# Nanobody designs against a surface-adhesin protein E-like domain

The target was the surface-adhesin protein E-like domain-containing protein from Sphingopyxis sp. QXT-31.

Target sequence: MRAMMGMLAIAGAFGMAVPAMAQDWTFVTESDAGSVHYYDSASLKRSGGKVTFWSREDARNADVEDDYPLVSDALEEIDCAADKLRLIEIVDRDDQYQEVERFDFRSEVVWNAIAPNTVAASKRSAVCK

Starting nanobody, numbered sequentially along the chain: EVQLVESGGGLVQPGGSLRLSCAASGFTSSGYAMSWVRQAPGKGLEWVSYIIERFGSINYADSVKGRFTISRDNSKNTLYLQMNSLRAEDTASYYCARPKSNPRTYDVWGQGTLVTVSS

All structures and effects on binding described here were computed, not measured in a laboratory.

1. The nanobody swaps Phe27Ile, Gly31Asn, Arg54Tyr and Arg104Leu together appeared detrimental to predicted binding. Arg54 had formed salt bridges with target Glu57 and Asp92, and Arg104 with target Glu108, while the other two positions only grazed the surface. The variant could not be placed reliably. Lost charge pairing was a plausible cause, though no swap was isolated.

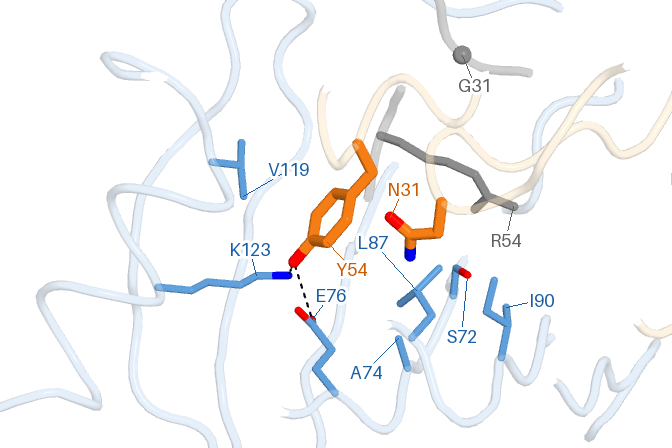
Arg54Tyr and Gly31Asn, with old side chains gray, new ones orange and target residues, including Ser72, Glu76 and Leu87, blue. Here and below, any dashes link polar atoms that lie close in one sampled model; a bond that most other predictions lack is treated as absent in the text.

2. Upon Arg54Trp alone, the modelled complex formed less readily than with the starting design, and no clear binding mode emerged. Tryptophan could not replace arginine's salt bridges and probably also sacrificed its hydrogen bond to target Ser72. The starting nanobody remained the best design so far.

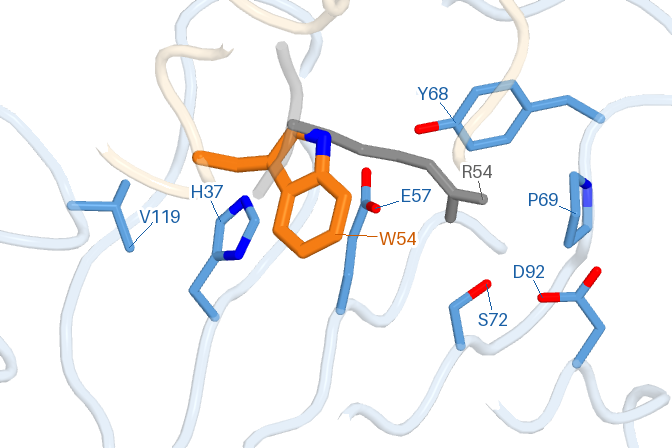
Arg54Trp among target Glu57, Tyr68, Ser72 and Asp92.

3. Gly56Ala improved predicted affinity and was carried forward. Glycine had only brushed target Asn112; alanine made a backbone hydrogen bond to it and rested against target Ile114, so the methyl group may have steadied CDR2. The nanobody also shifted, bringing its Gly31 to target Tyr68 and its Tyr32 to target Val64 and Glu65. In exchange, Ile52 left target Phe105 and Arg54 lost its bridge to target Asp92.

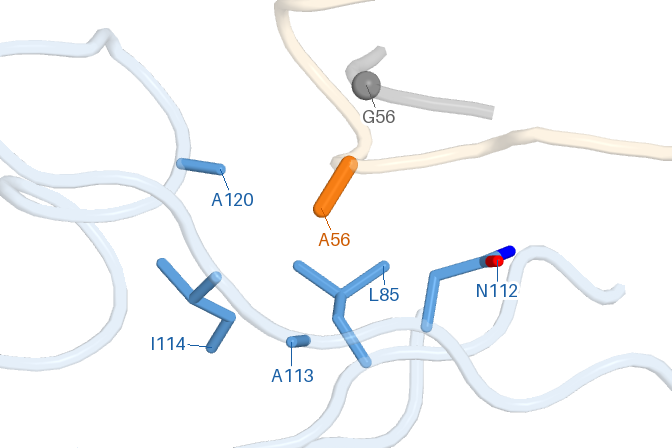
Gly56Ala beside target Asn112, Ala113 and Ile114.

4. For the Ala56Gly and Ile58Met variant, the interface was predicted to bind far worse. The design removed the methyl group just gained and changed Ile58, whose backbone had hydrogen-bonded to target Asn112. With no dependable structure, I could not tell what methionine added to the cost of the reversal.

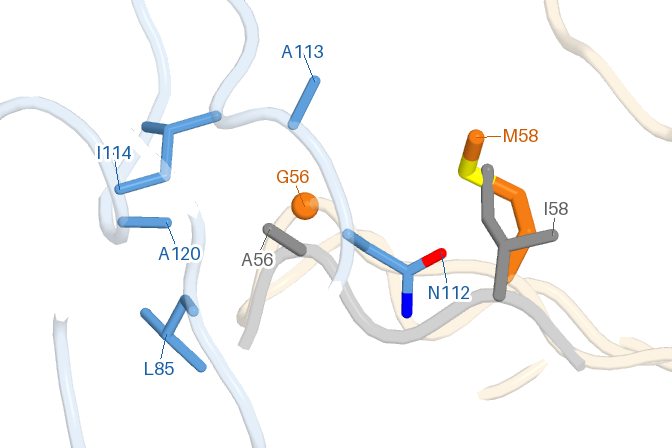
Ala56Gly and Ile58Met laid onto the earlier design's pose, near target Leu85, Asn112 and Ile114.

5. Tyr32Met, Glu53Asn, Arg98Gly and Ser101Asn appeared highly detrimental to computed binding. All four original residues had touched the target: Tyr32 lay against its Val64 and Tyr68, Glu53 met its Thr118, Arg98 paired with its Glu65, and Ser101 hydrogen-bonded to its Asp92. The variant's position was uncertain, and the blame could not be apportioned.

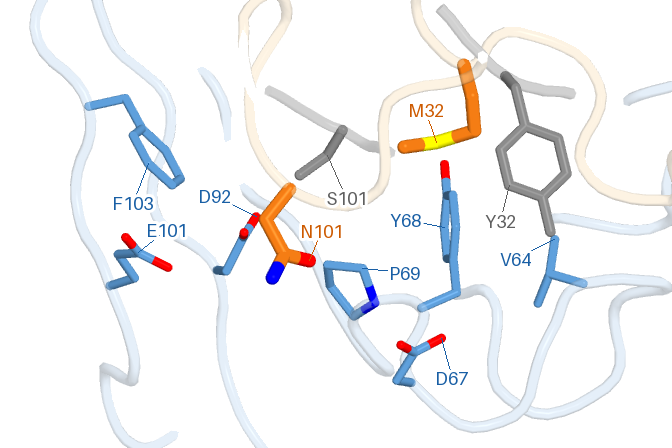
Ser101Asn and Tyr32Met laid onto the earlier design's pose, with target Val64, Tyr68 and Asp92.

6. Upon Lys100His, the complex was predicted to form less readily. Lysine had stretched along target Asp67, Tyr68 and Pro69, making a salt bridge with the aspartate. Histidine found no lasting partner, and the nanobody sat differently. A shorter, mostly neutral side chain presumably served that acidic loop less well.

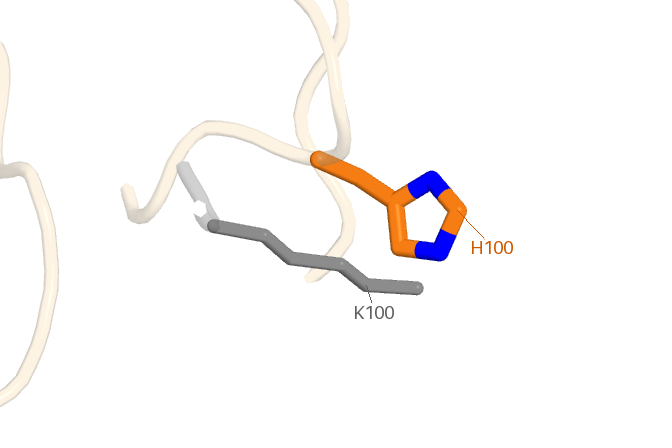
Lys100His, with the old binder laid onto the new pose and no target residue near enough to draw.

7. Phe55Asn sharply weakened predicted affinity, leaving no trustworthy placement. The phenyl ring had nestled against target Ala74, Glu76, Leu87 and Ile90, a largely nonpolar patch. A small amide would cover less of it and be costly to strip of water, which probably explained the loss.

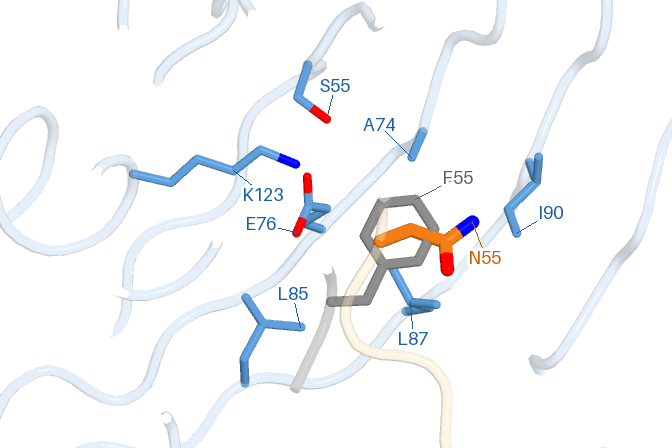
Phe55Asn facing target Ala74, Glu76, Leu87 and Ile90.

8. For the design with Tyr32His, Glu53Ile, Arg54Lys and Phe55Ile, the modelled interface bound far worse and had no well-defined arrangement. Lysine kept the charge that had paired with target Glu57 but lacked arginine's hydrogen-bonding geometry, while branched isoleucine may have fitted the nonpolar patch poorly. The other two swaps also altered contacting residues and could have contributed.

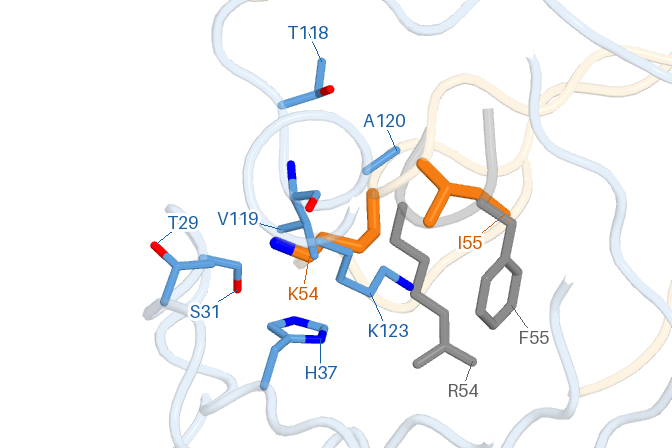
Arg54Lys and Phe55Ile laid onto the earlier design's pose, near target Thr118, Val119 and Lys123.

9. Ser57Leu appeared strongly detrimental to predicted binding. Serine had only skimmed target Asn112, so lost contacts did not explain the result. Leucine may have been too bulky for this part of CDR2, but the model offered no reliable complex in which to check.

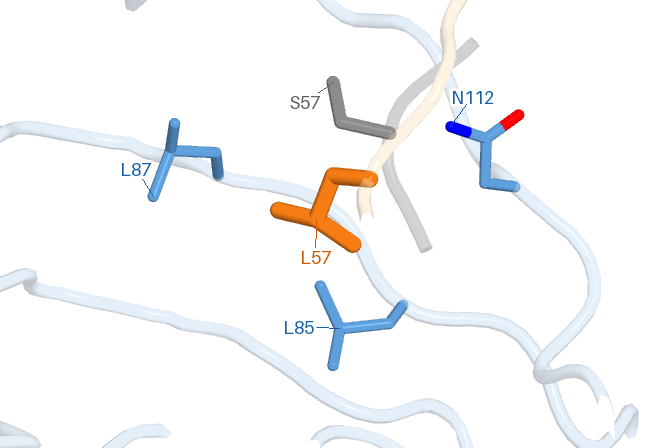
Ser57Leu near target Leu85, Leu87 and Asn112.

10. Upon Phe55Trp and Arg98Phe, the computed complex formed far less readily, with no settled orientation. One swap enlarged the ring lying against target Leu87 and Ile90, and the other removed the salt bridge to target Glu65. Crowding, lost charge or both could have been responsible.

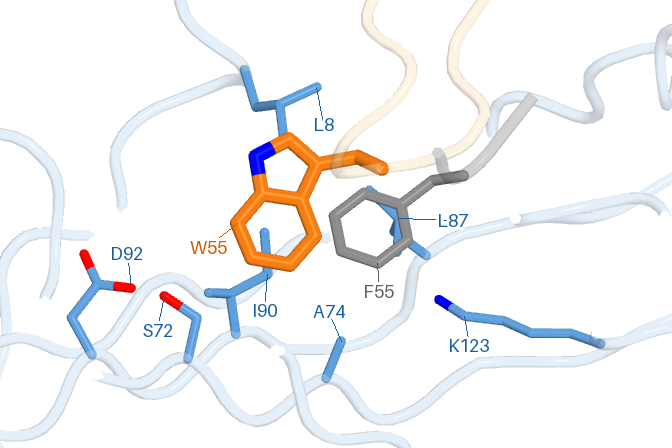
Phe55Trp with target Ala74, Leu87, Ile90 and Asp92.

11. Asn102Ser with Arg104His left predicted affinity about as it was, and neither was kept. Serine made lighter contact with target Phe103 than asparagine had, and histidine replaced the salt bridge to target Glu108 with a hydrogen bond. The nanobody shifted, regaining the Ile52 and Arg54 contacts lost in design 3 while surrendering those gained by Gly31 and Tyr32, apparently an even trade.

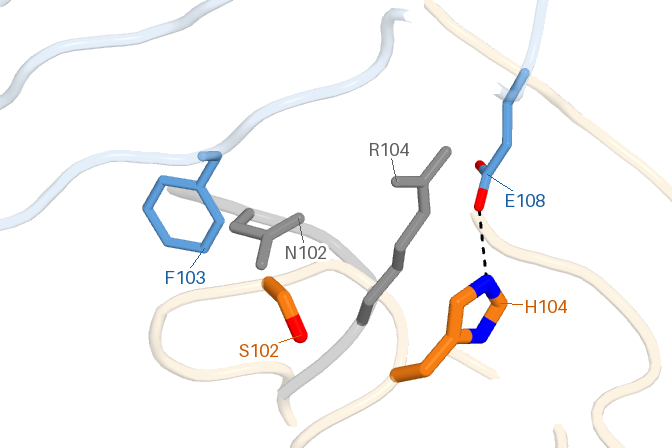
Arg104His and Asn102Ser beside target Phe103 and Glu108, with the old binder laid onto the new pose.

12. For the Tyr50Arg variant, the interface was predicted to bind far worse. Tyrosine had made only glancing contact with target Phe105 and Glu108, too little to explain the drop. Despite the nearby acid, arginine yielded no convincing complex. The best design so far still carried only Gly56Ala.

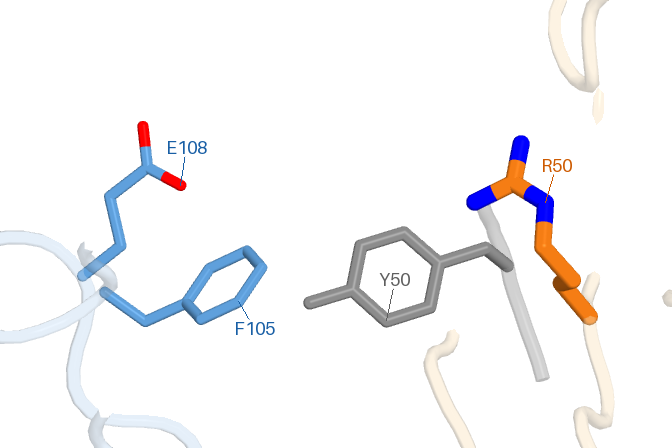
Tyr50Arg next to target Phe105 and Glu108.

13. Ala33Pro with Ser101Gly appeared highly beneficial to predicted binding, and both were kept. Proline settled against target Phe103, where alanine had made no stable contact. Position 101 exchanged its hydrogen bond to target Asp92 for a backbone-to-backbone bond with target Asp104, perhaps helped by glycine's flexibility. As the nanobody shifted, its Thr28 engaged target Glu65 and Asp67, while Gly31 and Tyr32 lost contacts with that loop. This design alone could not divide the credit.

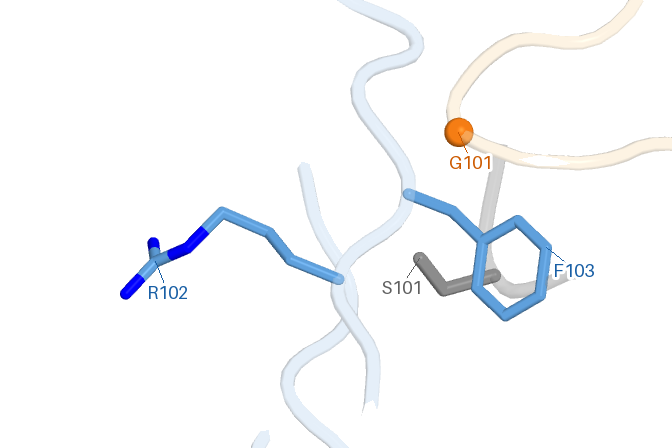
Ser101Gly near target Arg102 and Phe103, with the old binder laid onto the new pose.

14. Upon Arg104His alone, the modelled complex formed about as readily, and arginine stayed. The salt bridge to target Glu108 again became a hydrogen bond, suggesting that a polar partner sufficed there without a full positive charge.

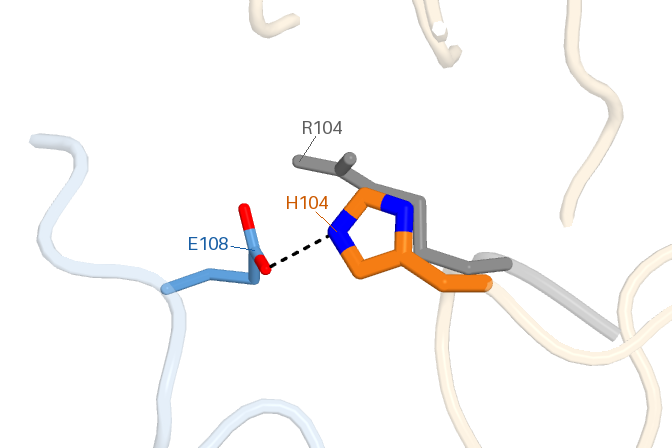
Arg104His opposite target Glu108.

15. Thr28Asn with Phe55Val greatly weakened predicted affinity. Asn28 retained the contact with target Glu65 and the backbone bond to target Asp67, but lost threonine's other hydrogen bond to that aspartate. Valine reached target Leu87 but no longer Ala74 or Ile90. Nanobody Ile52 also left target Leu87, and Asn59 lost its bond to target Glu108. Poor coverage of the nonpolar patch would fit design 7, although either swap could have mattered.

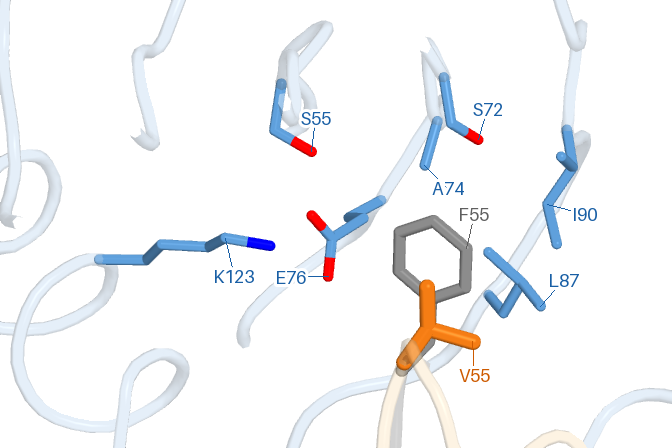
Phe55Val with target Ala74, Leu87 and Ile90.

16. For the Pro99Ile variant, the computed interface bound better, making it the best design so far. Proline had grazed target Phe103, and isoleucine brushed both that ring and target Phe105. Such light contacts hardly explained the gain; extra nonpolar surface or a less constrained CDR3 backbone may have helped.

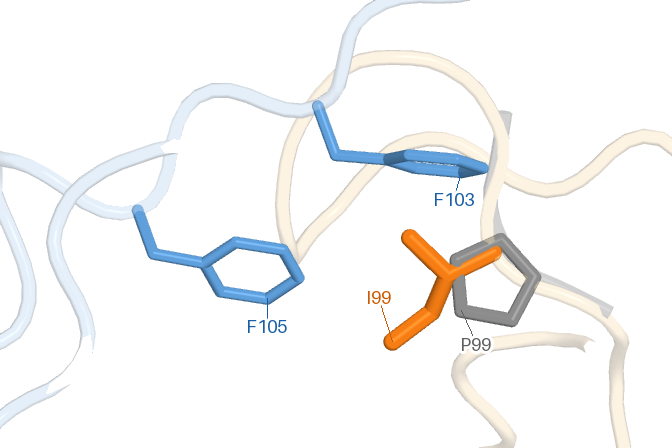
Pro99Ile beside target Phe103 and Phe105.

17. Tyr32His, Phe55Met, Asn102Leu and Arg104His together appeared beneficial to predicted binding, and all were carried forward. His32 leaned on target Phe103, whereas tyrosine had only skimmed target Glu101. Methionine preserved the contacts with target Ala74, Leu87 and Ile90, plausibly because it is long, flexible and nonpolar. Position 102 still just brushed target Asp104, and His104 hydrogen-bonded to target Glu108. That last swap had been neutral alone, so the gain probably arose among the others.

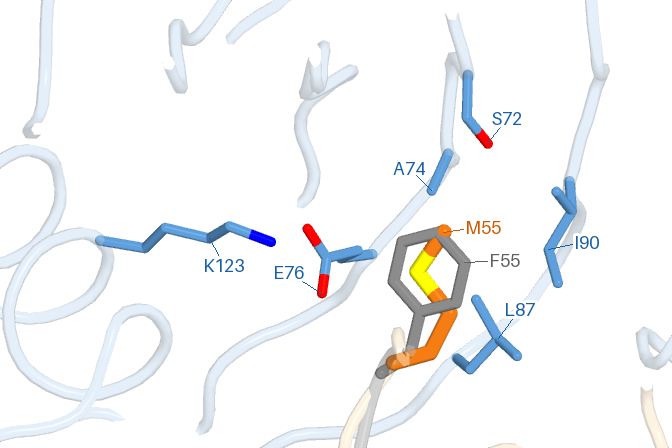
Phe55Met among target Ala74, Leu87 and Ile90.

18. Upon Pro33Ala, the complex was predicted to form less readily, so proline stayed. Its ring had lain against target Phe103 and Phe105, while alanine scarcely reached the latter. Nanobody Ile99 also lost its packing against target Phe105, and Ile52 moved from target Leu87 to Ile90. This reversal isolated a contribution from proline, probably through both direct contact and support for its neighbours.

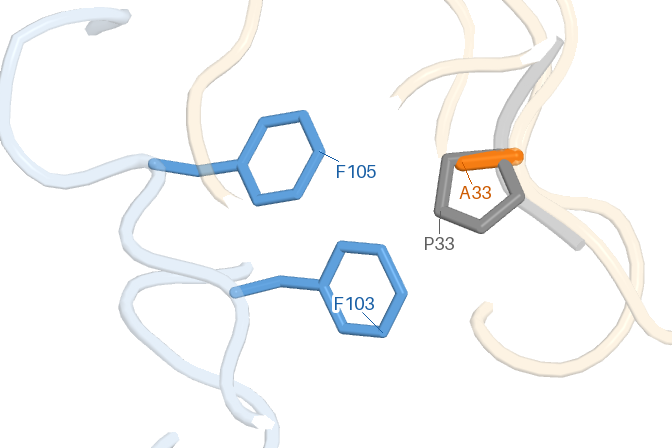
Pro33Ala facing target Phe103 and Phe105.

Design 17 was the best overall, with a confidently modelled interface and far better predicted binding than the start. It carried Tyr32His, Ala33Pro, Phe55Met, Gly56Ala, Pro99Ile, Ser101Gly, Asn102Leu and Arg104His.

Final sequence: EVQLVESGGGLVQPGGSLRLSCAASGFTSSGHPMSWVRQAPGKGLEWVSYIIERMASINYADSVKGRFTISRDNSKNTLYLQMNSLRAEDTASYYCARIKGLPHTYDVWGQGTLVTVSS

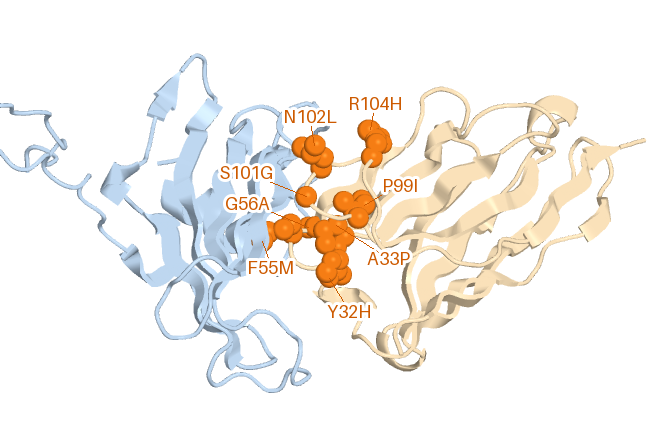
The whole final complex, with the target pale blue, the binder pale orange and side chains that differ from the start as orange spheres.

The predictions favored a binder that covered two nonpolar areas of this target. Target Phe103 and Phe105 were met by nanobody His32, Pro33, Tyr50, Ile52, Ile99 and Pro103, with single swaps supporting proline at 33, tyrosine at 50 and isoleucine at 99. Target Ala74, Leu87 and Ile90 suited a long hydrophobic side chain at binder position 55, either phenylalanine or methionine. Nearby, the predictions favored alanine at 56 and the small serine at 57.

Around these areas, the favored design supplied polar partners: Arg54 for target Ser72 and Asp92, Thr28 for target Asp67, Lys100 for target Glu101, and histidine at 104 for target Glu108, where arginine served about equally. The backbones of nanobody Ile58 and Gly101 bonded to target Asn112 and Asp104, respectively.

The clearest things to avoid, by prediction, were arginine at binder position 50, tryptophan at 54, asparagine at 55, leucine at 57 and histidine at 100. Tyrosine or lysine at 54 and valine, isoleucine or tryptophan at 55 also fared poorly, but only alongside other swaps, so the case against them was less certain.